# Reshaping an Antibody Fv Against a CcdB Family Protein

The target is a CcdB family protein from *Sphingomonas* sp.; the best-known CcdB is a bacterial toxin that acts on DNA gyrase. The site considered here combines a helix, carrying D84, F85, M86, K88, A89, D92, I93 and S96, with the loop K43 to L47, the pair D82 and Y83, and the chain end, G97 and F98. It offers greasy surface interrupted by charges of both signs.

Target sequence: MAQFDAVKLRSGEFVVVLQSDLVDYLPTRLVAPLVPIDEAPSKVDRLNPIVTIDGRQYLIAVHLAATVPARQIGPTEMMLRDYDFMIKAALDILISGF

The binder is an antibody Fv, a VH domain paired with a VL domain. Residues are numbered sequentially along each chain, not by an antibody scheme.

Starting design: VH: QVQLVQSGAEVKKPGSSVKVSCKASGGTFRKNIISWVRQAPGQGLEWMGGILPINGTTNYAQKFQGRVTITADESTSTAYMELSSLRSEDTAVYYCARHGYFGEDDPSIWGQGTMVTVSS VL: DIQMTQSPSTLSASVGDRVTITCRASRDVSPWLAWYQQKPGKAPKLLIYLASKLQSGVPSRFSGSGSGTEFTLTISSLQPDDFATYYCQQLLLSIPFTFGGGTKVEIK

Modelled complex:
């Protein structure tokens, strides 16, 4: 499990790991929900990047980022590392903006 | 209606500094990114850096890191770009541009440009 | 930094021709890409934003398409007013907003 991996939580939620690999020894992980695009707002927004996973589009709900216990993280479904700049930019809207 | 109005043309000697202003009117200033872009004669557009006025955060192109300083004054809705240690190759038109931050379908708005000539 | 590669660098065309200009990004920037037109002595003029949205007041012969790393600007029927230099720009936050190298469209 690495930063920007799409995983399912043991509770069944689909999330992307935001936690830096530098601090992977912590007992928690910062994550954001992956929401199927057909269940999401239609407006394009820098806060909520759209990614494609196995041909289906998801919105990363960055404003709903939360911590979960590391033991709740299931196996990696897909690596979203190619979207790293886009995901970091969305996080920066919450933290510094630029 | 948003407008960006830049300060007038400048002639500078090598080794000196220039500070160009960009005043925004008719719209929100503090929550939008203000960029600085230059264009040397006959050359393409070159992004120099930008600022988000609400928190003062800046980002600079690597080429200009250490020579460029971008600031903003919210009270006057004015952004500034200062370029130091000027050389003849810094002769260019300098533009400011505003990019929408929230509701990213807002179009970019450009200043009229400021000619800076560096000659001995 | 994201590298933006624009092609061709120069294009000669006649009035009425279909013109296509390509911009490639080193990383996925979709949909944060803009197209500009610039004439000598003038500031760049926005044509297309969000990769495909036409700016108000821009003629409908201009269109933008593409996603991911590859984007195109198309002029469906070139007019005398359209010879100019065209630039793409990626606008992904937290990194430099880099431009393509430009495409000069010359009328034969």
């Amino acid at each position: 499990m690495a930063q920007f991996d799409a995983v399912k939580l043991r509770s069944g939620e689909f999330v992307v790991v935001l936690q830096s690999d530098l601090v992977d020894y912590l007992p928690t992980r910062l994550v954001a929900p992956l929401v199927p695009i057909d269940e999401a707002p239609s407006k394009v927004d820098r806060l909520n990047p759209i990614v494609t996973i196995d041909g289906r589009q998801y919105l990363i709900a960055v404003h709903l980022a939360a911590t979960v216990p590391a033991r709740q993280i299931g196996p990696t479904e897909m690596m979203l590392r190619d979207y790293d700049f886009m995901i970091k930019a969305a996080l920066d809207i919450l933290i510094s903006g630029f | 209606q948003v407008q960006l109005v830049q300060s007038g043309a400048e002639v500078k000697k090598p080794g000196s500094s220039v500070k160009v202003s960009c005043k925004a009117s008719g719209g929100t200033f503090r929550k939008n990114i203000i960029s600085w872009v230059r264009q040397a004669p006959g050359q393409g557009l070159e992004w120099m850096g930008g600022i988000l006025p609400i928190n003062g955060t800046t980002n600079y192109a690597q080429k200009f890191q250490g020579r460029v300083t971008i600031t903003a004054d919210e009270s006057t809705s004015t952004a500034y770009m200062e370029l130091s240690s000027l050389r003849s190759e810094d002769t260019a038109v300098y533009y400011c541009a505003r990019h929408g931050y929230f509701g990213e379908d807002d179009p970019s708005i450009w200043g009229q440009g400021t000619m800076v000539t560096v000659s001995s | 930094d994201i590298q933006m590669t624009q092609s061709p660098s120069t294009l000669s065309a006649s009035v009425g021709d279909r013109v296509t200009i390509t911009c490639r990004a080193s990383r996925d920037v979709s949909p944060w890409l803009a197209w500009y037109q610039q004439k000598p002595g003038k500031a760049p003029k926005l044509l297309i934003y969000l990769a495909s949205k036409l700016q108000s007041g821009v003629p409908s012969r201009f269109s933008g398409s593409g996603s991911g790393t590859e984007f195109t600007l198309t002029i469906s029927s070139l007019q005398p007013d359209d010879f100019a230099t065209y630039y793409c720009q990626q606008l992904l936050l937290s990194i430099p907003f880099t431009f393509g190298g430009g495409t000069k469209v010359e009328i034969k």

Structures and outcomes alike are computed: each effect is a structure prediction model's judgment of the interface, and no experiment has confirmed any of them. Each variant is compared with the baseline, the best design so far. The starting design is the first baseline, and the model finds no reliable placement for it on the target.

## L52Y + G103K in VH

L52Y, in CDR-H2, replaces an aliphatic side chain with a larger aromatic one bearing a hydroxyl. G103K, in CDR-H3, gives a bare glycine a long, positively charged chain. Binding with L52Y + G103K is predicted to worsen, so the baseline stays. Neither design has a dependable pose, so no contact explains the result, and the two changes cannot be separated.

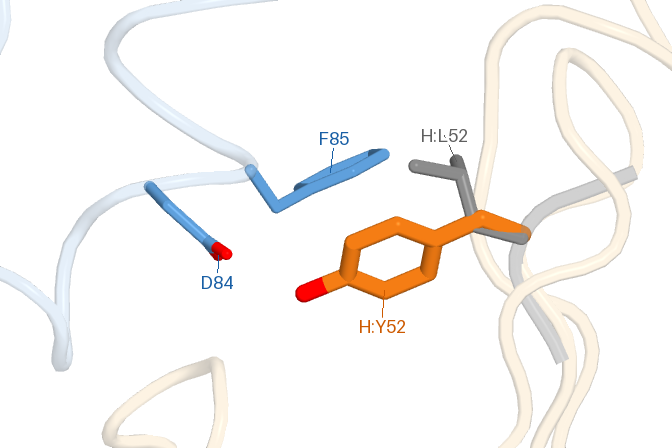
VH L52Y near target residues D84 and F85, with the old side chain in gray, the new one in orange and the target's residues in blue; the old binder is laid onto the new pose. The close-ups each come from a single predicted structure, whose polar contacts are dashed; the discussion ignores those that don't recur across predictions.

## I33M + I51V in VH

I33M, in CDR-H1, exchanges a branched side chain for a longer, more flexible one. I51V, in CDR-H2, trims one carbon. With both in place, predicted binding to the target is weaker than for the baseline, which is kept. Both changes preserve greasy character, so polarity is not the issue, but without a trustworthy pose the contacts offer no explanation.

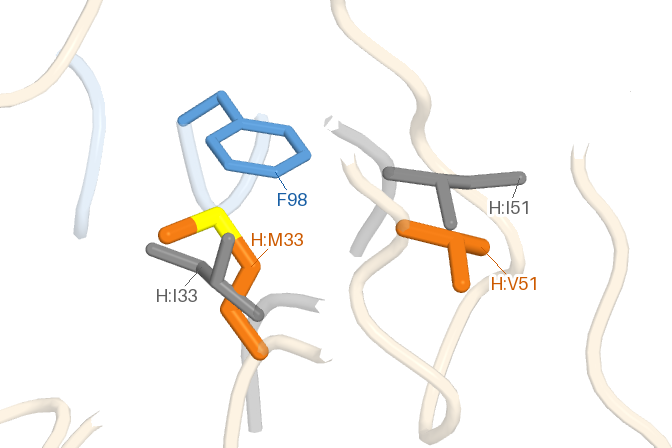
VH I33M and I51V, shown with target residue F98.

## I33Y + G100L in VH

Here position 33 receives a tyrosine, while G100L puts a bulky aliphatic side chain on a glycine of CDR-H3. The predicted outcome of I33Y + G100L is a destabilized complex, and the baseline is unchanged. Glycine allows a loop backbone unusual freedom, and leucine restricts it. That may matter here, but the uncertain pose leaves it a guess.

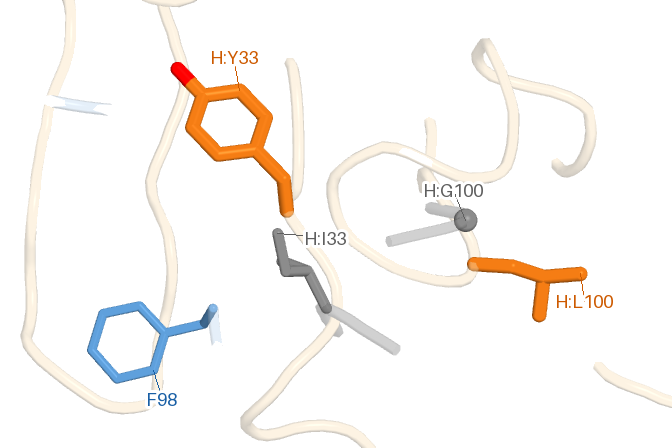
VH I33Y and G100L, shown with target residue F98.

## D105V in VH

D105V removes a negative charge from CDR-H3 and substitutes a small hydrophobic side chain. In the D105V variant, the interaction with the target is predicted to weaken, and the aspartate is retained. As a single change, this isolates the effect of the position. What the aspartate does remains unknown, since neither version is placed with confidence.

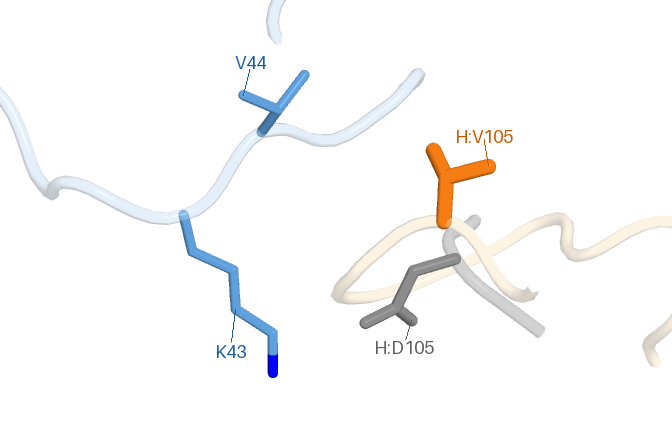
VH D105V, shown with target residues K43 and V44.

## V29I + S30P in VL

Both changes lie in CDR-L1. V29I adds one carbon to a hydrophobic side chain, while S30P replaces a small polar residue with one that stiffens the backbone. Compared with the baseline, the V29I + S30P variant is judged the worse predicted binder, and it is set aside. Again, no reliable contacts exist to show why, or which change is responsible.

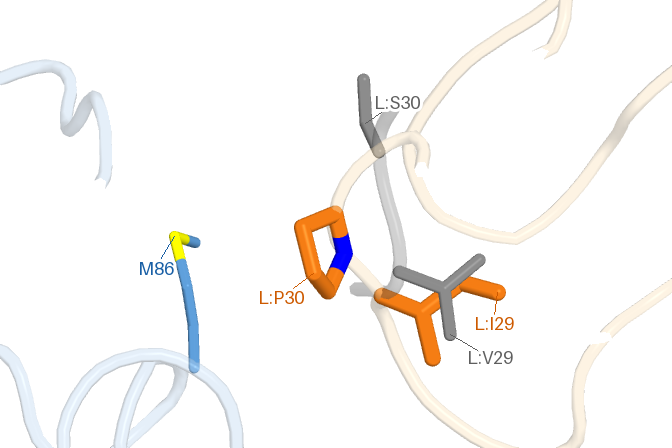
VL V29I and S30P, shown with target residue M86.

## F102L in VH + D28I in VL

F102L swaps an aromatic for an aliphatic side chain in CDR-H3. D28I replaces an acid in CDR-L1 with a hydrophobic residue. Binding with F102L + D28I is predicted to improve greatly, and both changes carry forward into a new baseline.

The model now places the binder with confidence. VH L102 rests against target I93, and VL I28 lies against target D82 and Y83. One plausible inference is that losing a negative charge beside the acidic D82 helps, but the two changes arrive together and the gain cannot be divided between them.

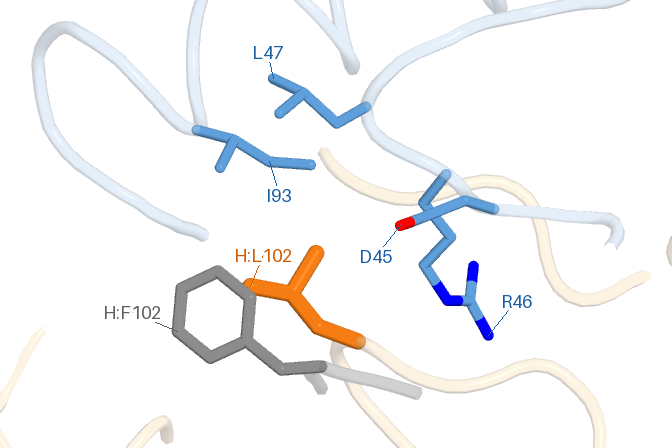
VH F102L, shown with target residues D45, R46, L47 and I93.

## I51W in VH + W32Q in VL

In the new baseline, VH I51 makes only slight contact with target F98, whereas VL W32, in CDR-L1, covers target V44, D45 and R46. I51W enlarges the first; W32Q replaces the second's broad aromatic surface with a slimmer polar chain. With I51W + W32Q in place, predicted binding is far weaker than for the baseline, which stands.

Q32 hydrogen-bonds to R46 and still packs there, but V44 and D45 are given up. W51 finds no lasting contact, and VL F97 loses F98, although VH L52 gains G97. The likely inference is that one polar bond does not repay the lost aromatic packing.

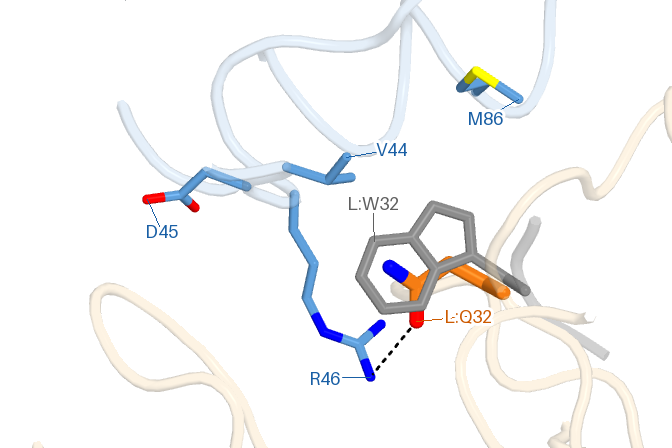
VL W32Q, shown with target residues V44, D45, R46 and M86.

## I51P in VH + W32Y in VL

The same two positions change again. I51P introduces a rigid residue into CDR-H2, and W32Y keeps an aromatic ring but a smaller one. The predicted outcome of I51P + W32Y is a severely destabilized complex, so neither change is kept. The confident placement disappears, taking with it any view of the new contacts. Proline's restriction of the backbone may contribute, but the smaller ring at position 32 could be equally to blame.

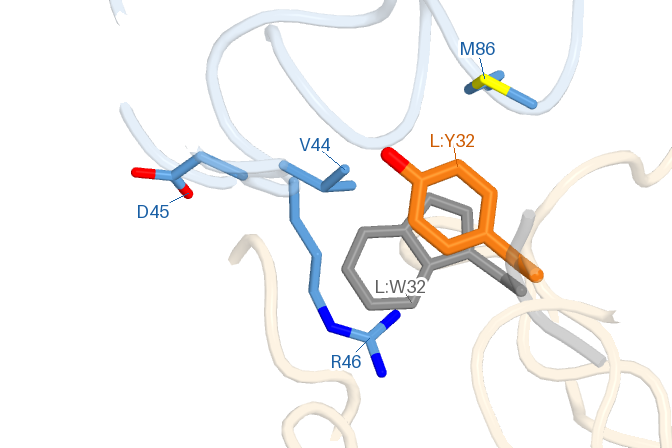
VL W32Y laid onto the earlier design's pose, shown with target residues V44, D45, R46 and M86.

## L52F + T57S in VH

Both residues sit in CDR-H2 and pack against target F98; the T57 side chain also hydrogen-bonds to the backbone of S96. L52F adds an aromatic ring, and T57S removes a methyl group while keeping the hydroxyl. In the L52F + T57S variant, the interaction with the target is predicted to weaken, and the baseline remains.

F52 and S57 still touch F98, but the bond to S96 is gone, as is the packing of VL F97 on F98. Since serine could in principle make the same bond, the loss probably reflects a shift in fit rather than missing chemistry.

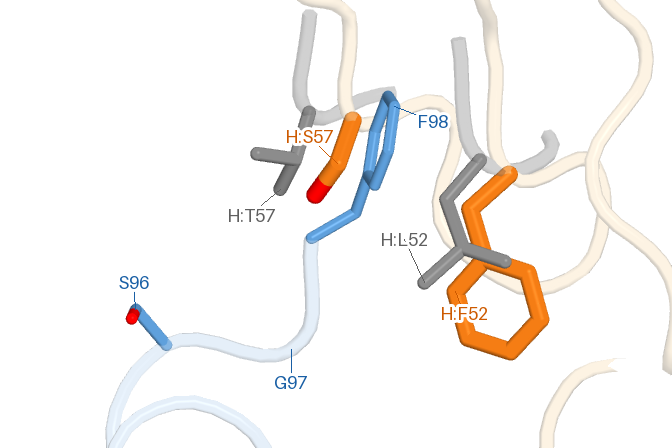
VH L52F and T57S, shown with target residues S96, G97 and F98.

## T57K in VH + V29F in VL

T57K replaces the compact hydroxyl with a long charged chain. V29F enlarges a CDR-L1 residue that only grazes target M86. Measured against the baseline, the T57K + V29F variant is predicted to bind worse, and it is not adopted.

K57 keeps its packing on F98 but loses the bond to the S96 backbone, and F29 touches M86 no more firmly than valine did. The backbone bond from VH G100 to R46 and the VL F97 contact with F98 also vanish. VH Y101 gains a side-chain bond to the G97 backbone and VL L92 reaches A89, gains that seemingly do not compensate.

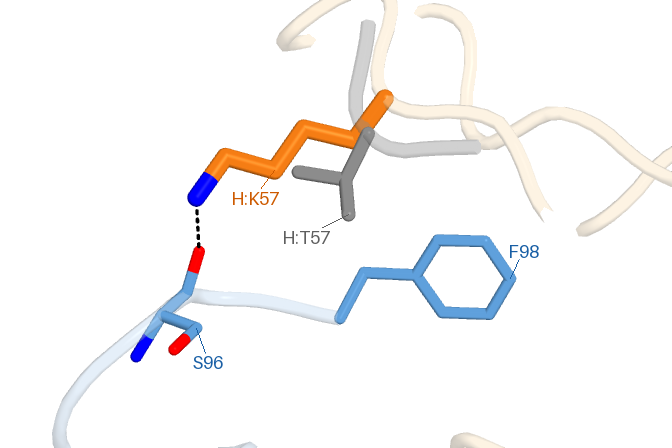
VH T57K, shown with target residues S96 and F98.

## L93K + I95P in VL

These changes fall in CDR-L3. L93 packs on target R46, I93 and F98, and I95 on F85. L93K introduces a positive charge on a long chain; I95P introduces a rigid ring. Binding with L93K + I95P is predicted to improve, and both changes join the baseline.

K93 now forms a salt bridge with D92 and packs along F85, K88 and A89. P95 has no lasting contact, and VL S94 gives up its hydrogen bond to D92. Elsewhere, VH L52 reaches G97, the VH N59 side chain bonds to the F98 backbone, and VH Y101 packs on R46. The opposite charges of K93 and D92 offer a reasonable explanation, though I95P may share in the gain.

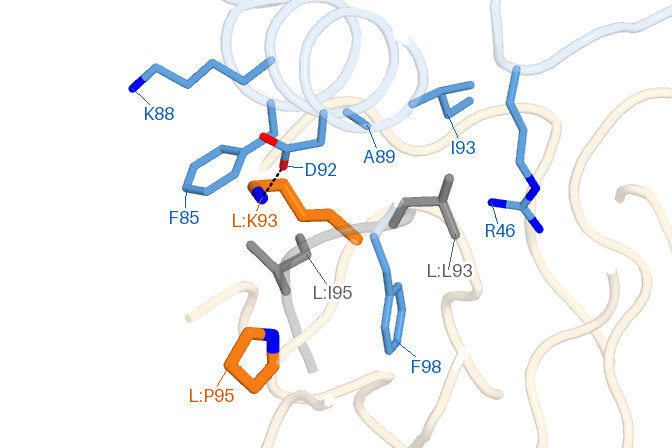
VL L93K and I95P, shown with target residues R46, F85, K88, A89, D92, I93 and F98.

## L52A + L102F in VH

L52A cuts a side chain that packs on G97 and F98 down to a methyl group. L102F restores the phenylalanine of the starting design. With L52A + L102F in place, predicted binding is about the same as for the baseline, which is retained.

A52 keeps F98 but loses G97, while F102 packs on I93 just as leucine does. Side-chain bonds from VH N55 to the S96 backbone and from VH Y101 to the G97 backbone disappear. The contacts do not show what offsets these losses.

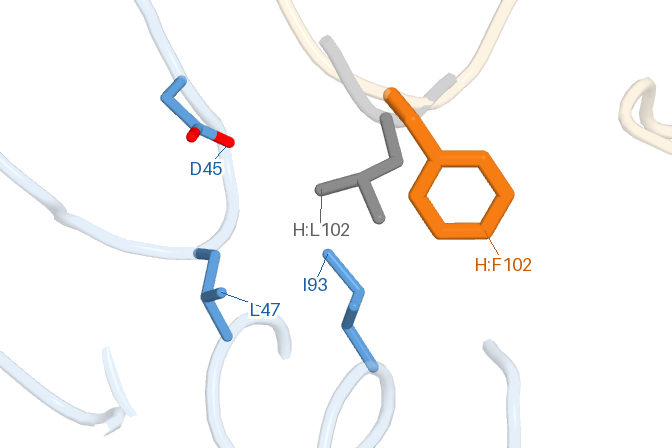
VH L102F, shown with target residues D45, L47 and I93.

## I33V in VH

I33 packs on target F98, and I33V shortens it by one carbon. The predicted outcome of I33V is a complex essentially unchanged, so isoleucine stays. V33 meets F98 too, which fits the inference that a branched aliphatic residue of either size suffices.

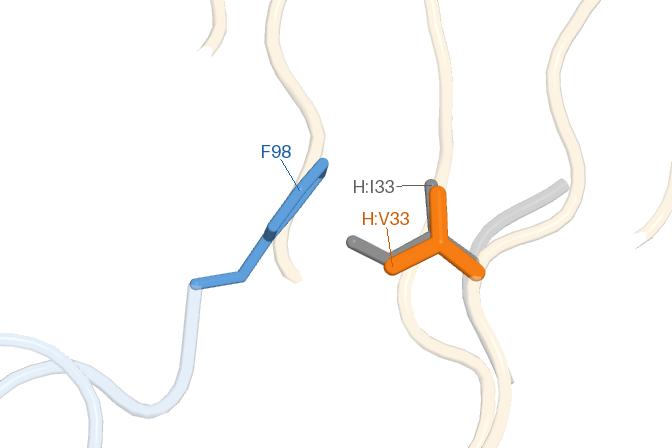
VH I33V, shown with target residue F98.

## E104D in VH

E104, in CDR-H3, has no stable contact with the target. E104D retains the negative charge on a shorter chain. In the E104D variant, the interaction with the target is predicted to be preserved, and the baseline stays. D104 comes just within reach of the basic K43, and VL R27 gains a hydrogen bond to the R81 backbone. Neither addition appears to count for much.

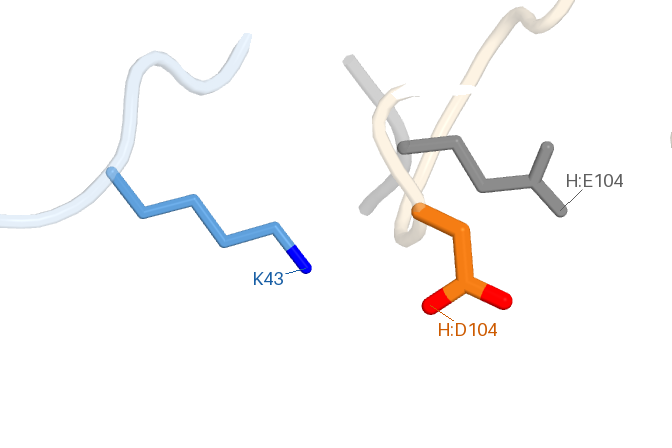
VH E104D, shown with target residue K43.

## Y101D in VH + L92E in VL

VH Y101 packs on R46 and I93, bonds through its backbone to R46, and bonds through its side chain to the G97 backbone. VL L92 packs on F85, M86 and A89, and its backbone also bonds to R46. Y101D and L92E put an acid at each position. Against the baseline, the Y101D + L92E variant is judged a far worse predicted binder, and it is dropped.

No confident placement survives. Acids are poorly suited to the greasy surface these residues cover, a likely reason, though the variant does not show which substitution does more harm.

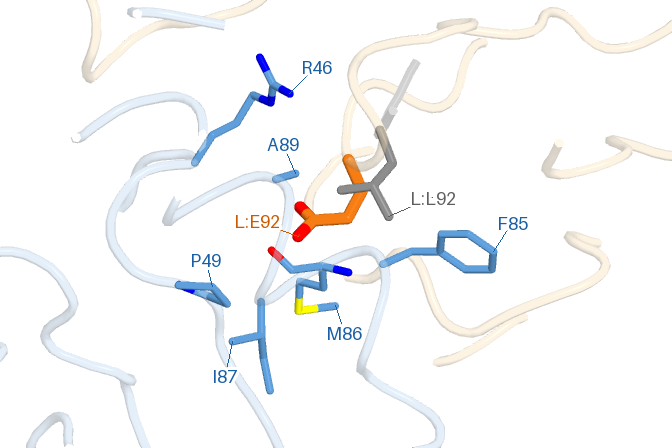
VL L92E, shown with target residues R46, P49, F85, M86, I87 and A89.

## G50Y + L52Y in VH

G50 lightly touches target F98, and L52 packs on G97 and F98. G50Y + L52Y places two large aromatic residues close together in CDR-H2. Binding with this pair is predicted to worsen greatly, and the baseline holds its place. The dependable pose is lost. Crowding near F98 is a fair inference, given the added bulk, but the effects of the two tyrosines remain entangled.

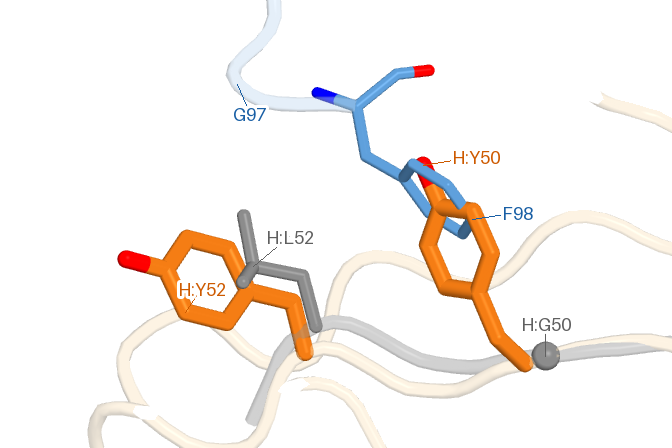
VH G50Y and L52Y laid onto the earlier design's pose, shown with target residues G97 and F98.

## Y101W in VH

Y101W exchanges the phenol ring for tryptophan's larger aromatic system, which can still form a hydrogen bond. With Y101W in place, predicted binding is stronger than for the baseline, and the change is carried forward.

W101 keeps R46 and I93, adds packing on F98, and retains its side-chain bond to the G97 backbone. Two backbone bonds to R46 disappear, one from position 101 itself and one from VL L92. Because this is a single change, the gain belongs to it; the wider aromatic contact probably outweighs the lost bonds.

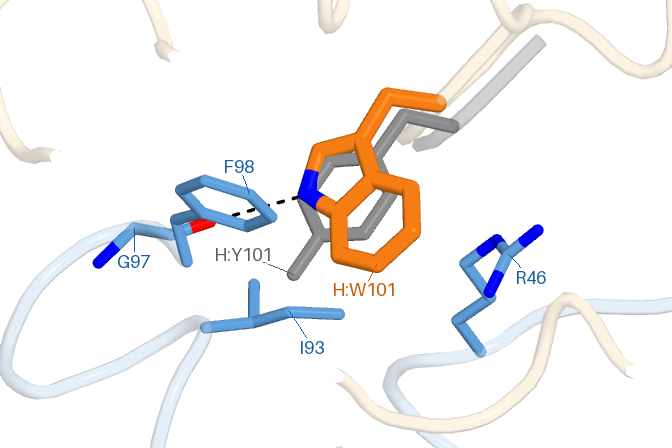
VH Y101W, shown with target residues R46, I93, G97 and F98.

## W32L + K93V in VL

W32 packs on V44 and R46; K93 packs on F85 and A89 and pairs with D92. W32L and K93V turn both into smaller aliphatic residues. The predicted outcome of W32L + K93V is a strongly destabilized complex, so both original residues remain.

L32 shifts to M86, abandoning V44 and R46. V93 touches F85 and M86 but cannot form a salt bridge. VH W101 loses its bond to G97, VH L102 moves from I93 to R46, and VL P31 leaves V44. VL L92 gains contacts with R46, including a backbone bond. The lost charge pairing and aromatic surface are the likely causes, in unknown proportion.

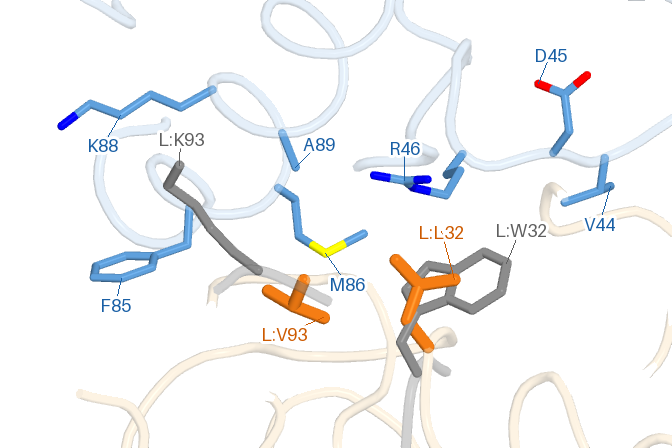
VL W32L and K93V, shown with target residues V44, D45, R46, F85, M86, K88 and A89.

## The final design

The best predicted design is therefore the baseline containing F102L and Y101W in VH and D28I, L93K and I95P in VL. Its predicted binding is far better than that of the starting design.

Final design: VH: QVQLVQSGAEVKKPGSSVKVSCKASGGTFRKNIISWVRQAPGQGLEWMGGILPINGTTNYAQKFQGRVTITADESTSTAYMELSSLRSEDTAVYYCARHGWLGEDDPSIWGQGTMVTVSS VL: DIQMTQSPSTLSASVGDRVTITCRASRIVSPWLAWYQQKPGKAPKLLIYLASKLQSGVPSRFSGSGSGTEFTLTISSLQPDDFATYYCQQLLKSPPFTFGGGTKVEIK

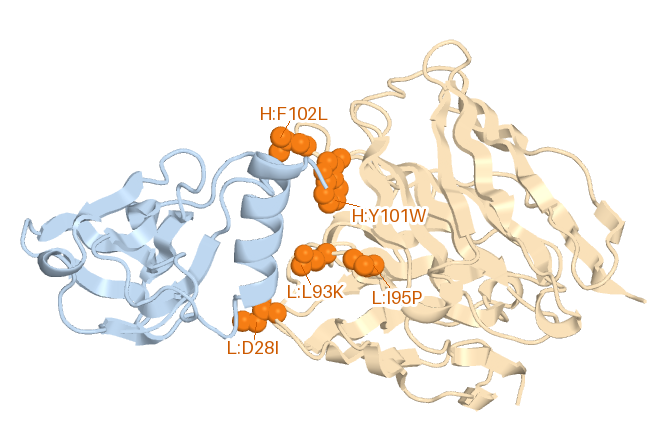
The whole final complex, with the target in pale blue, the binder in pale orange, and the side chains that differ from the start as orange spheres.

## What this target wants from a binder

The predictions favor a broad aromatic residue at VH 101, where tryptophan spans R46, I93 and F98; this is the clearest lesson, because Y101W was tested alone. They also favor tryptophan at VL 32, against V44 and R46. Glutamine, tyrosine and leucine there all accompany large predicted losses, though always beside a second change.

At VL 93, a lysine facing D92 looks best. It arrives with a gain and leaves with a loss, each time in company. VL 92 suits a greasy side chain over F85, M86 and A89, and VL 28 appears to prefer isoleucine to an acid near D82.

Around F98, the predictions favor modest aliphatic residues in VH: isoleucine or valine at 33, and leucine at 52, where alanine is tolerated in one pairing but aromatic residues appear only in weaker variants. Threonine at VH 57 seems worth keeping, since both replacements lose the bond to the S96 backbone. VH 102 accepts leucine or phenylalanine against I93.

What to avoid, on this evidence, is acid against the greasy helix face, extra bulk at VH 50, and the loss of aromatic surface over R46. Where changes were paired, these remain cautions rather than proven rules.